# A nanobody against a GIY-YIG domain protein

## The starting design

The starting design was a 112-residue nanobody modelled against a GIY-YIG domain-containing protein from candidate-phyla bacteria.

Target sequence: MEEQIYAVYIMTNFENTTLYTGFSSQLKQRIWQHKQKLVPGFTQKYNLTKLVYFEVGDDYDSTLAREKQIKAGSRADKIKLIESKNPKWLDFYDEL

Starting nanobody: EVQLVESGGGLVQAGGSLRLSCVASGIDISSHEMAWYRQPPGNERDWVATIEDDDTFYADSVKGRFTVSRDNAKNTLYLQMNSLEPEDTATYYCWDSFFFIWGQGTLVTVSS

A model of the two together, with the target as the first chain:
Amino acid sequence: MEEQIYAVYIMTNFENTTLYTGFSSQLKQRIWQHKQKLVPGFTQKYNLTKLVYFEVGDDYDSTLAREKQIKAGSRADKIKLIESKNPKWLDFYDEL
Amino acid sequence: EVQLVESGGGLVQAGGSLRLSCVASGIDISSHEMAWYRQPPGNERDWVATIEDDDTFYADSVKGRFTVSRDNAKNTLYLQMNSLEPEDTATYYCWDSFFFIWGQGTLVTVSS
Repeated sequence: MEEQIYAVYIMTNFENTTLYTGFSSQLKQRIWQHKQKLVPGFTQKYNLTKLVYFEVGDDYDSTLAREKQIKAGSRADKIKLIESKNPKWLDFYDEL
Repeated sequence: EVQLVESGGGLVQAGGSLRLSCVASGIDISSHEMAWYRQPPGNERDWVATIEDDDTFYADSVKGRFTVSRDNAKNTLYLQMNSLEPEDTATYYCWDSFFFIWGQGTLVTVSS
């Protein structure tokens, strides 16, 4: 049986002005969908195509709780979190 | 097992209304981005509506007539379809962004 990995992630636009927090069981495929704008919605509307942060876990409920915590945080909280691992705001997609 | 099951489709006259349901089992969809798609006979699948938290998005062809919503207590996604037109005839599918899964679909036929 394959071990299931879950991820919480933050997407942004080229200018780093709008942040989106998401949650997925298939991070690479989900980010690809965002980049291709295949599911019209928030990230398509605001052109959020850059993956700037992610965390992984092996428990659905814990990972969901973490996503809610990050989503509820201020913009400053999210920036602090992003810059703690990604001070240059690089797109992590190719590292997946 | 994670499943989505659509229901509520049927035959309806133009101008009528239907409400489709998508019941999820094996997962809690309350925090997932979910969408409705439809596939008209002999055509490609088209996006209809998306819901994430309280934000909703609609295709231009259904805006003002269709409403996507969900009931977290029932773990169910809904599509309220009003002012139906023959061009709305299609198999309607719900989709879950978290697991990348589709339901089996429910057929809606709108007659003139």

Numbering runs sequentially along each chain and follows no antibody scheme. All structures and outcomes here came from structure prediction, and no binding was measured.

In CDR3, the nanobody's Phe98 lay among target Tyr6, Phe23, Ser24, Ser25 and Tyr60. Its Phe99 touched target Ser25, and its Phe100 rested against target Gln26, Gln29, Arg30 and Gln33. In CDR1, His32 hydrogen-bonded to target Tyr60, and Glu33 formed a salt bridge with target Arg30. Framework Trp47, with Thr50 and Phe57 of CDR2, met the target loop from Pro40 to Phe42, while Asp53 paired with target Lys71.

Each trial applied swaps to the parent, the best design up to that point. Swaps were carried forward only where stated.

## CDR3 and the target's Pro40 loop

Trial 1 modelled M34I/S97G, which appeared to impair binding. The nanobody's Met34 had no steady target contact, and Ser97 only grazed target Arg30. The variant could not be placed reliably, which those sparse contacts did not explain.

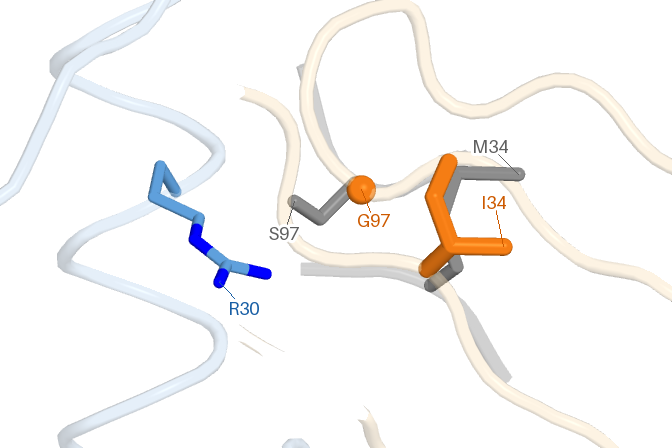
S97G and M34I near target Arg30, with old side chains in gray, new ones in orange and target residues in blue. In every panel, a dashed line is a polar contact in that particular model; the description keeps to bonds found in a majority of the models.

With F57D in trial 2, the target was predicted to be engaged less well than by the parent. Phe57 had covered target Gly41 and Phe42, and no dependable pose emerged without it. A short, charged aspartate was probably a poor partner for that nonpolar patch.

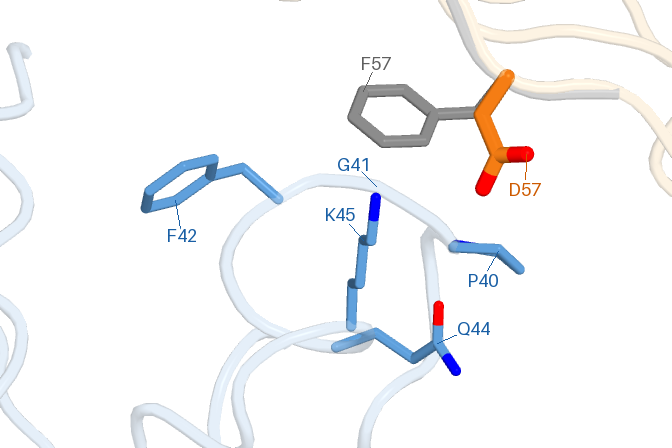
F57D laid onto the earlier design's pose, beside target Pro40, Gly41, Phe42 and Lys45.

Trial 3, F57S, was also predicted to bind worse than the parent, again with an uncertain pose. Serine is uncharged, so the two trials together suggested that losing the ring over target Gly41 and Phe42 was costly in itself.

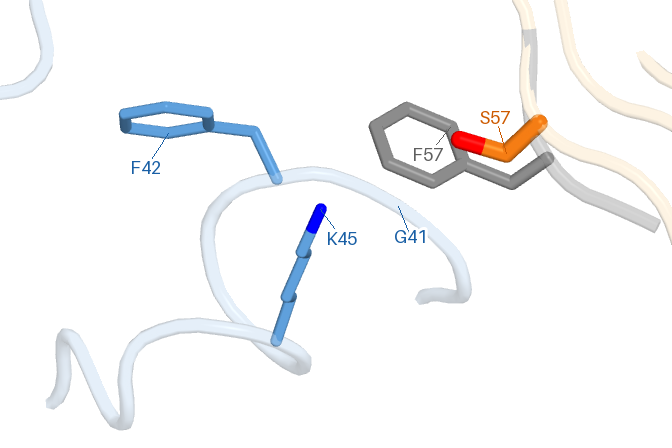
F57S beside target Gly41, Phe42 and Lys45.

Trial 4 tested F99L/F100T, and modelled binding weakened. The pair replaced the ring touching target Ser25 and the ring spread across target Gln26, Gln29, Arg30 and Gln33. No convincing complex formed, and this trial alone could not separate the swaps.

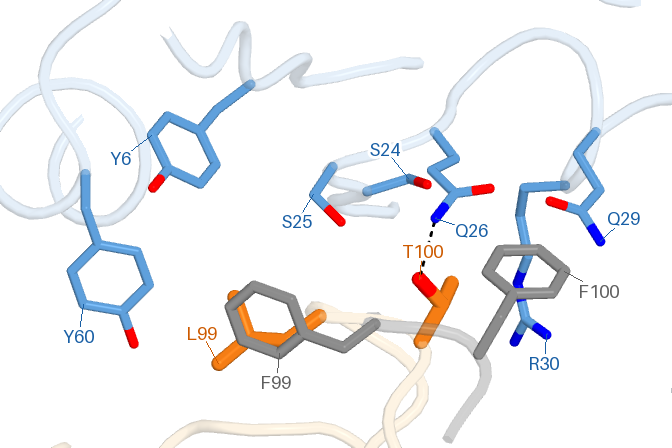
F100T and F99L near target Ser25, Gln26, Gln29, Arg30 and Tyr60.

With A35D/T50Q/F98W in trial 5, computed engagement fell below the parent's and the placement became unreliable. Ala35 had brushed target Val39, Thr50 had hydrogen-bonded to the backbone of target Pro40, and Phe98 had been closely surrounded. All three side chains grew, so crowding was plausible, as was a penalty for charge beside the valine.

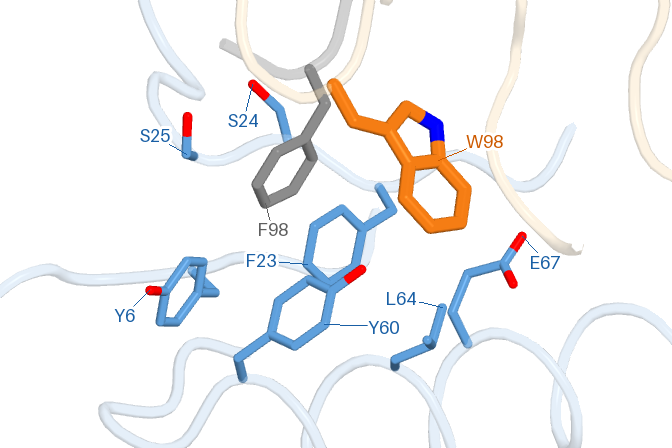
F98W among target Tyr6, Phe23, Ser25, Tyr60 and Leu64.

## Around target Ser25 and the adjoining helix

In trial 6, F99L was predicted to bind better than the parent and was carried forward. Where phenylalanine had simply touched target Ser25, Leu99 made a backbone hydrogen bond with it and leaned against target Tyr60. The nanobody's Ile27 and His32 also settled against that tyrosine, and Glu33 gained a hydrogen bond to target Tyr20. Hydrogen bonds to the backbone of target Leu38 and Pro40 were lost, as was Trp95's contact with target Gln33.

The smaller leucine seemed to let the nanobody reseat itself around target Tyr60. The result also pointed to F100T as the liability in trial 4.

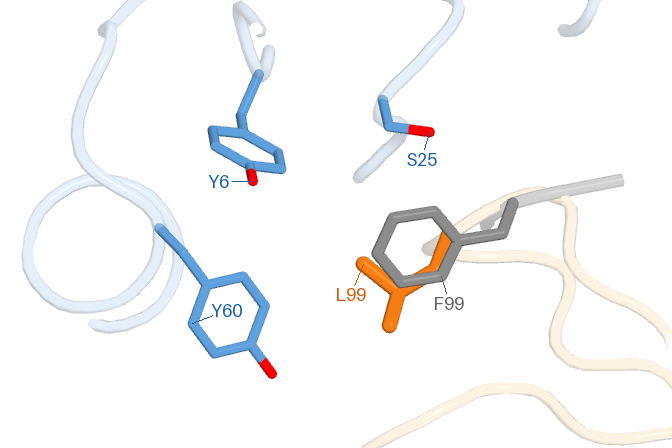
F99L with target Tyr6, Ser25 and Tyr60.

Trial 7 modelled F57I/F100Q, which appeared to impair binding severely and left no trustworthy pose. Phe57 had been touching target Gly41, and Phe100 the surface from target Gln26 to Gln33. Glutamine might look suited to those polar residues, but their side chains also contain methylene groups that can lie against a ring. Either swap could have caused the drop.

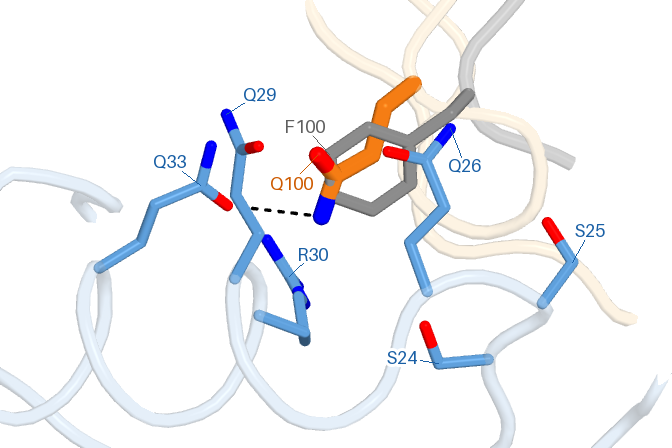
F100Q facing target Gln26, Gln29, Arg30 and Gln33.

With T50S/F100Y in trial 8, the target was predicted to be engaged less well, and the pose was unresolved. Thr50 only skimmed target Pro40 in this parent, while Phe100 held its usual site. The changes were small, a methyl removed and a hydroxyl added, and the contacts did not reveal which mattered.

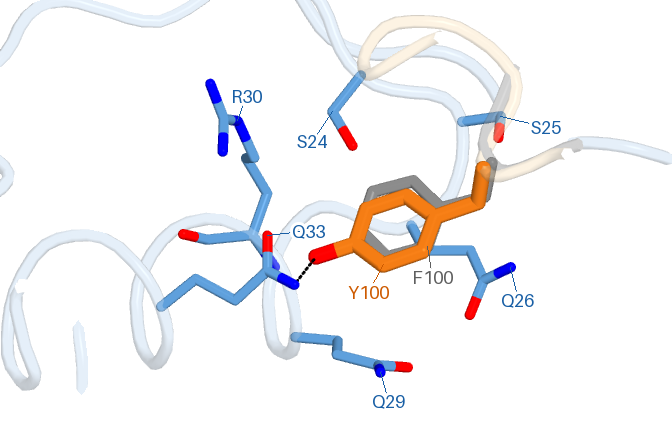
F100Y facing target Gln26, Gln29, Arg30 and Gln33.

Against the parent, H32N/L99Y/F100Y in trial 9 was predicted to bind far worse, with no settled placement. His32 and Leu99 had both rested on target Tyr60, the histidine also hydrogen-bonding to it. Shrinking one and restoring a ring at the other may have disturbed that fit, though the hydroxyl at position 100 could also have contributed.

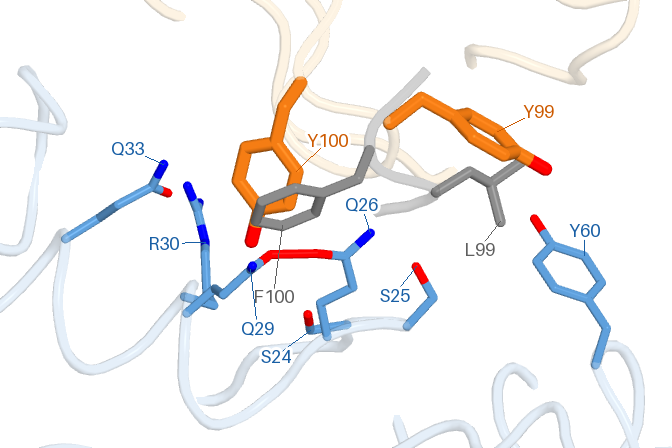
F100Y and L99Y near target Ser25, Gln26, Arg30 and Tyr60.

Trial 10 introduced D53P/F98Y/L99D, and modelled binding dropped sharply, leaving the pose in doubt. Proline removed the charge that had paired with target Lys71. Tyrosine added a hydroxyl to a ring lying against target Phe23 and Leu64, and aspartate put a charge where leucine had met target Tyr60. Each was a plausible cost.

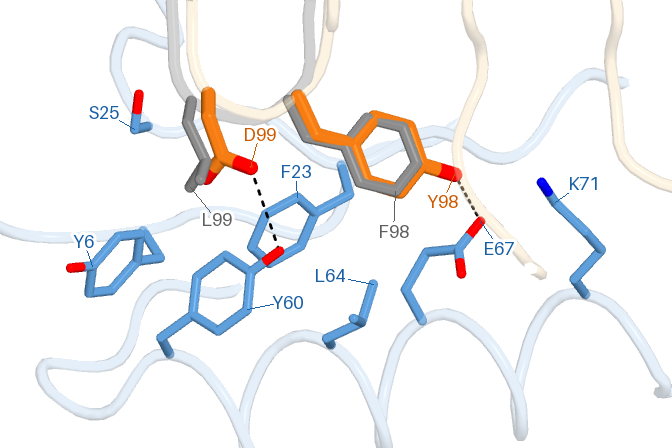
F98Y and L99D near target Phe23, Ser25, Tyr60 and Leu64.

## Target Val39, Phe42 and the CDR3 site

With S31N/S97L in trial 11, the target was predicted to be engaged far better, and this design became the parent. Ser31 had scarcely reached target Leu64 and Lys68, whereas Asn31 lay against the lysine. Leu97 gave up serine's hydrogen bond to target Arg30 for contact with target Val39.

Thr50 regained its bond to the backbone of target Pro40, and Glu52 left target Tyr20 to hydrogen-bond with the backbone of target Phe42. Pairing leucine with valine probably helped secure this loop, although neither swap was tested alone.

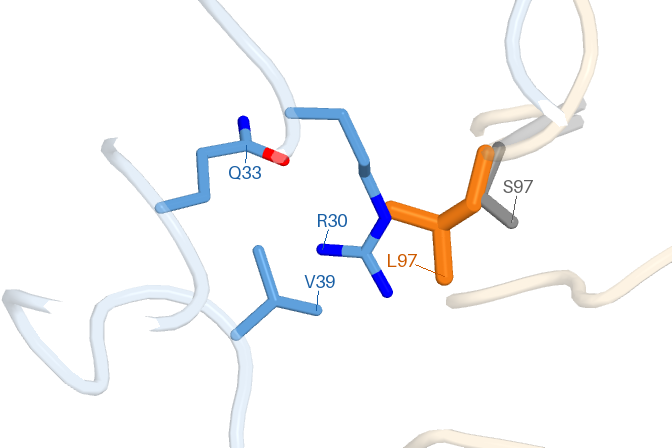
S97L with target Arg30, Gln33 and Val39.

Trial 12, L97Y/F98M/F100N, was predicted to bind much worse than the parent and gave no credible pose. It put a bulky ring where leucine had met target Val39. It also removed the rings lying against target Phe23 and Leu64 and against the surface around target Arg30, changing much of CDR3's shape at once.

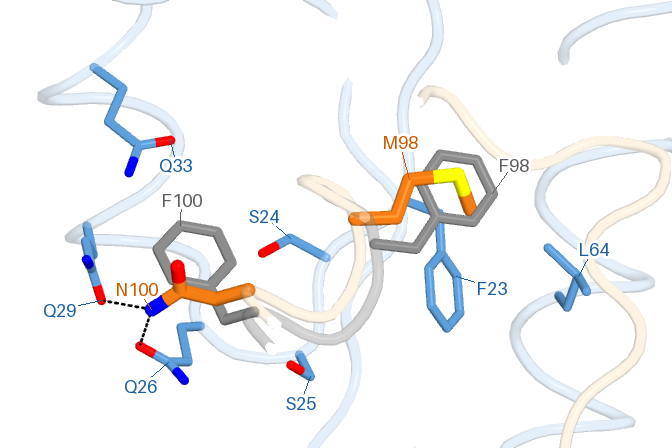
F100N and F98M near target Phe23, Ser25, Gln26, Gln29 and Leu64.

Trial 13 modelled D55M, which appeared to leave binding about the same, so the parent stayed. Asp55 had made no lasting target contact, while Met55 reached target Phe42. Methionine suits an aromatic neighbour, but this added contact brought no clear benefit by itself.

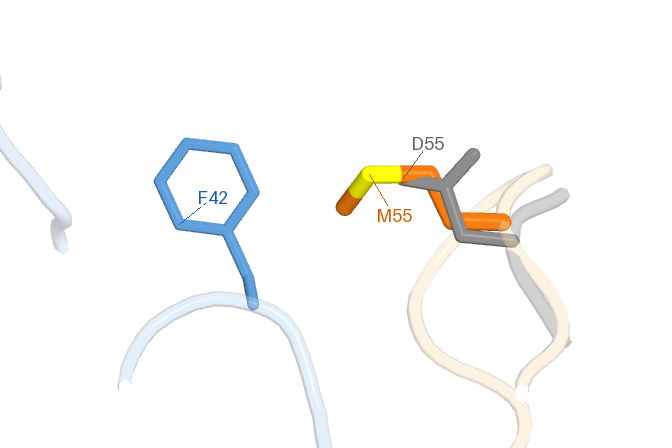
D55M beside target Phe42.

With H32W/F98M/F100N in trial 14, predicted engagement was far poorer than the parent's. Trp32 still touched target Tyr60 but lacked histidine's hydrogen bond. Met98 kept target Phe23 and the backbone-to-backbone bond with target Ser25, but lost target Leu64. Asn100 traded the ring's broad contact for a hydrogen bond to target Gln26.

Ile27 and Asn31 also lost their contacts, and Glu52 moved from target Phe42 to target Tyr20 and Lys71. The new polar contacts apparently did not make up for the lost packing.

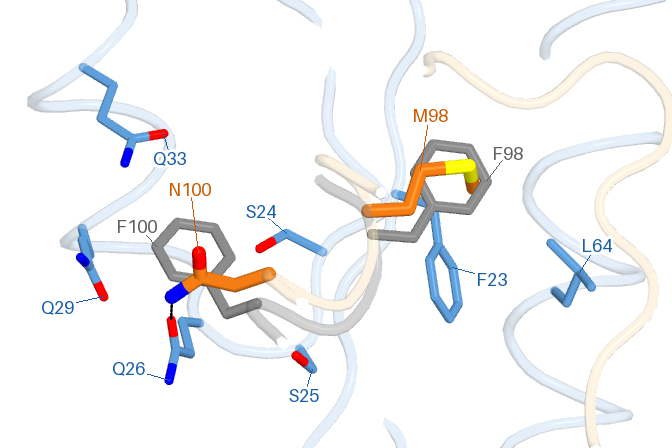
F98M and F100N near target Phe23, Ser25, Gln26, Gln33 and Leu64.

Relative to the parent, F57D/L97D in trial 15 was predicted to bind far worse, and its position was uncertain. Phe57 had lain against target Gly41, Phe42 and Lys45, and Leu97 against target Val39. Both nonpolar contacts with this loop gave way to carboxylates, which are costly to bury, and nearby target Lys45 and Arg30 apparently did not compensate.

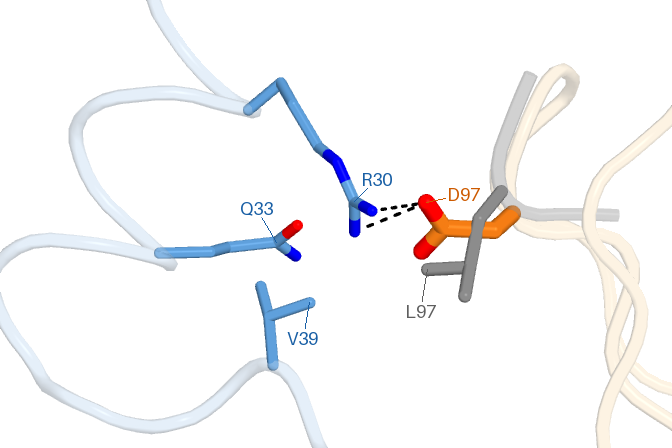
L97D with target Arg30, Gln33 and Val39.

## The CDR1 and CDR2 flanks and Phe100

Trial 16 combined I27V/N31S/D55M, which appeared to enhance modelled binding, and all three swaps were carried forward. Val27 kept isoleucine's contact with target Tyr60, the restored Ser31 only grazed target Leu64 and Lys68, and Met55 again met target Phe42. Since D55M alone had been neutral, the contacts offered no clear explanation. Asn31 proved dispensable here, which indirectly favoured Leu97 as the source of trial 11's gain.

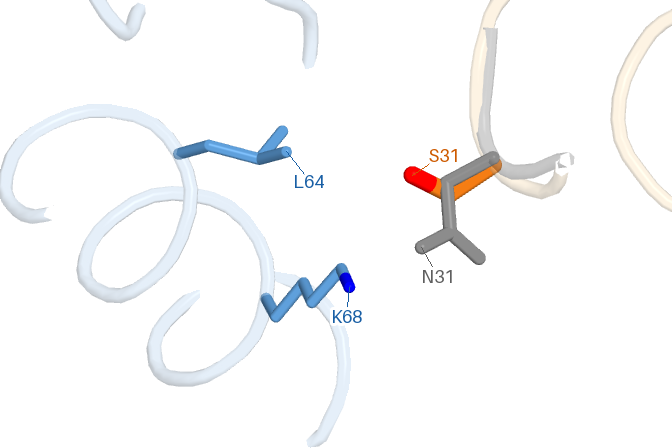
N31S near target Leu64 and Lys68.

With D28R/T50V/F57T in trial 17, computed engagement was much weaker and no firm pose was found. Asp28 had made only marginal contact with target Tyr60. Valine lacked the hydroxyl with which Thr50 could bond to the backbone of target Pro40, and Thr57 lacked the ring that had covered target Gly41 and Phe42. The grip on that loop may have suffered twice over.

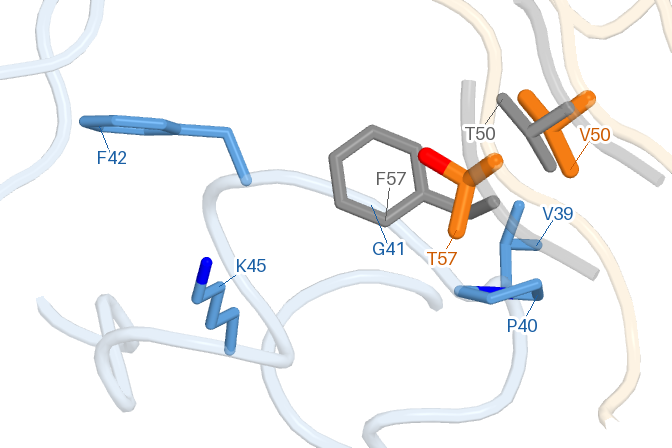
F57T and T50V along target Val39, Pro40, Gly41 and Phe42.

Trial 18, F100M, was predicted to bind worse than the parent. Met100 touched the same target residues as phenylalanine: Gln26, Gln29, Arg30 and Gln33. The list of partners therefore did not explain the loss, but a flat, rigid ring may cover this surface better than a flexible chain.

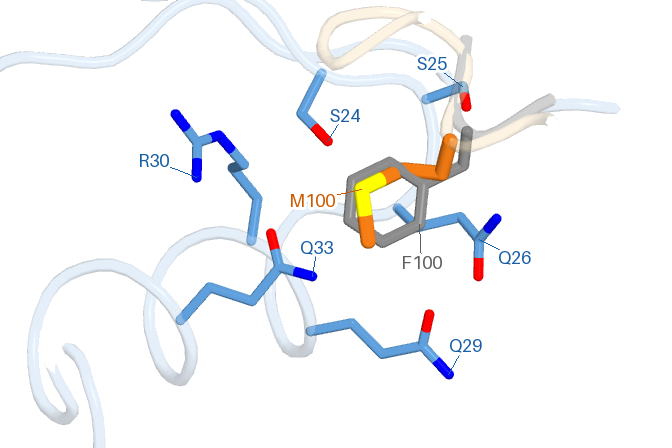
F100M facing target Gln26, Gln29, Arg30 and Gln33.

Trial 19 modelled E52K/F57Y/L99N, which appeared to impair binding greatly and yielded no reliable complex. Lysine reversed the charge that had accepted a hydrogen bond from the backbone of target Phe42. Tyrosine added a hydroxyl near target Gly41 and Phe42, and asparagine made the contact with target Tyr60 polar. Their separate effects remained unknown.

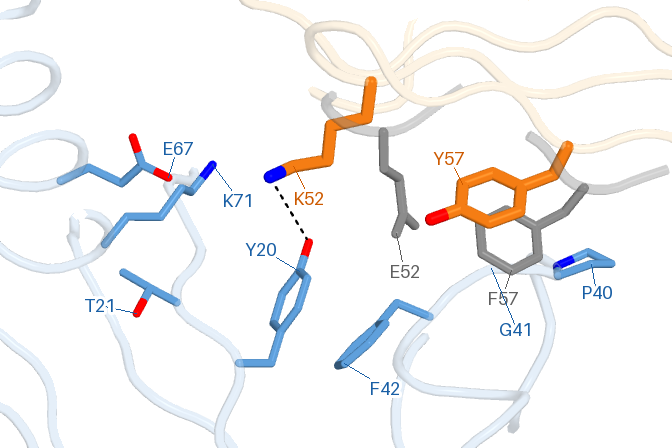
E52K and F57Y near target Tyr20, Gly41, Phe42 and Lys71.

## The resulting interface

The best design overall came from trial 16 and differed from the start by I27V/D55M/S97L/F99L. It was predicted to bind far better than the starting nanobody, with a confidently modelled interface.

Final nanobody: EVQLVESGGGLVQAGGSLRLSCVASGVDISSHEMAWYRQPPGNERDWVATIEDDMTFYADSVKGRFTVSRDNAKNTLYLQMNSLEPEDTATYYCWDLFLFIWGQGTLVTVSS

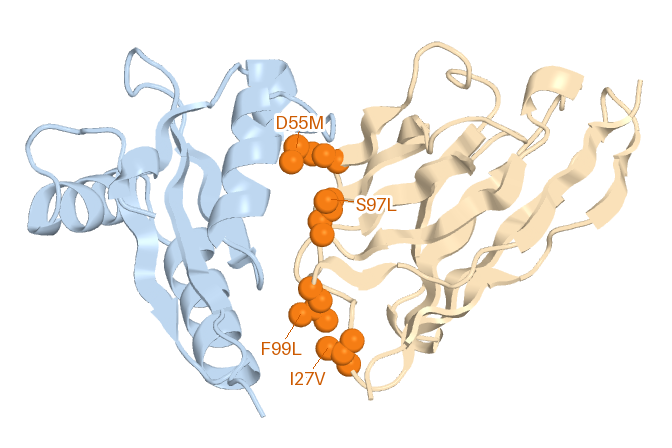
The final complex, with the target in pale blue, the nanobody in pale orange and side chains that differ from the start as orange spheres.

## What the target wants from a binder

The predictions favoured a nonpolar CDR3 with a particular shape at each position. Leu97 met target Val39, Phe98 lay against target Phe23 and Leu64, and Phe100 covered target Gln26, Gln29, Arg30 and Gln33. Leucine outperformed phenylalanine at position 99, joining Val27 and His32 around target Tyr60. Positions 98 and 99 also made backbone hydrogen bonds with target Ser25.

At the target's Pro40 to Phe42 loop, the models favoured Phe57, with Trp47 and Met55 providing further nonpolar contact and Thr50 and Glu52 bonding to the target backbone. The acidic Glu33 and Asp53 paired with target Arg30 and Lys71, though neither was tested alone.

The predictions argued most directly against small polar residues at nanobody position 57 and against threonine or methionine at position 100. Every variant that replaced Phe57, Phe98 or Phe100 fared worse, even with tyrosine, as did those placing aspartate at 97 or 99, although most carried other swaps too. Overall, the models favoured keeping those three rings and placing leucines against target Val39 and Tyr60.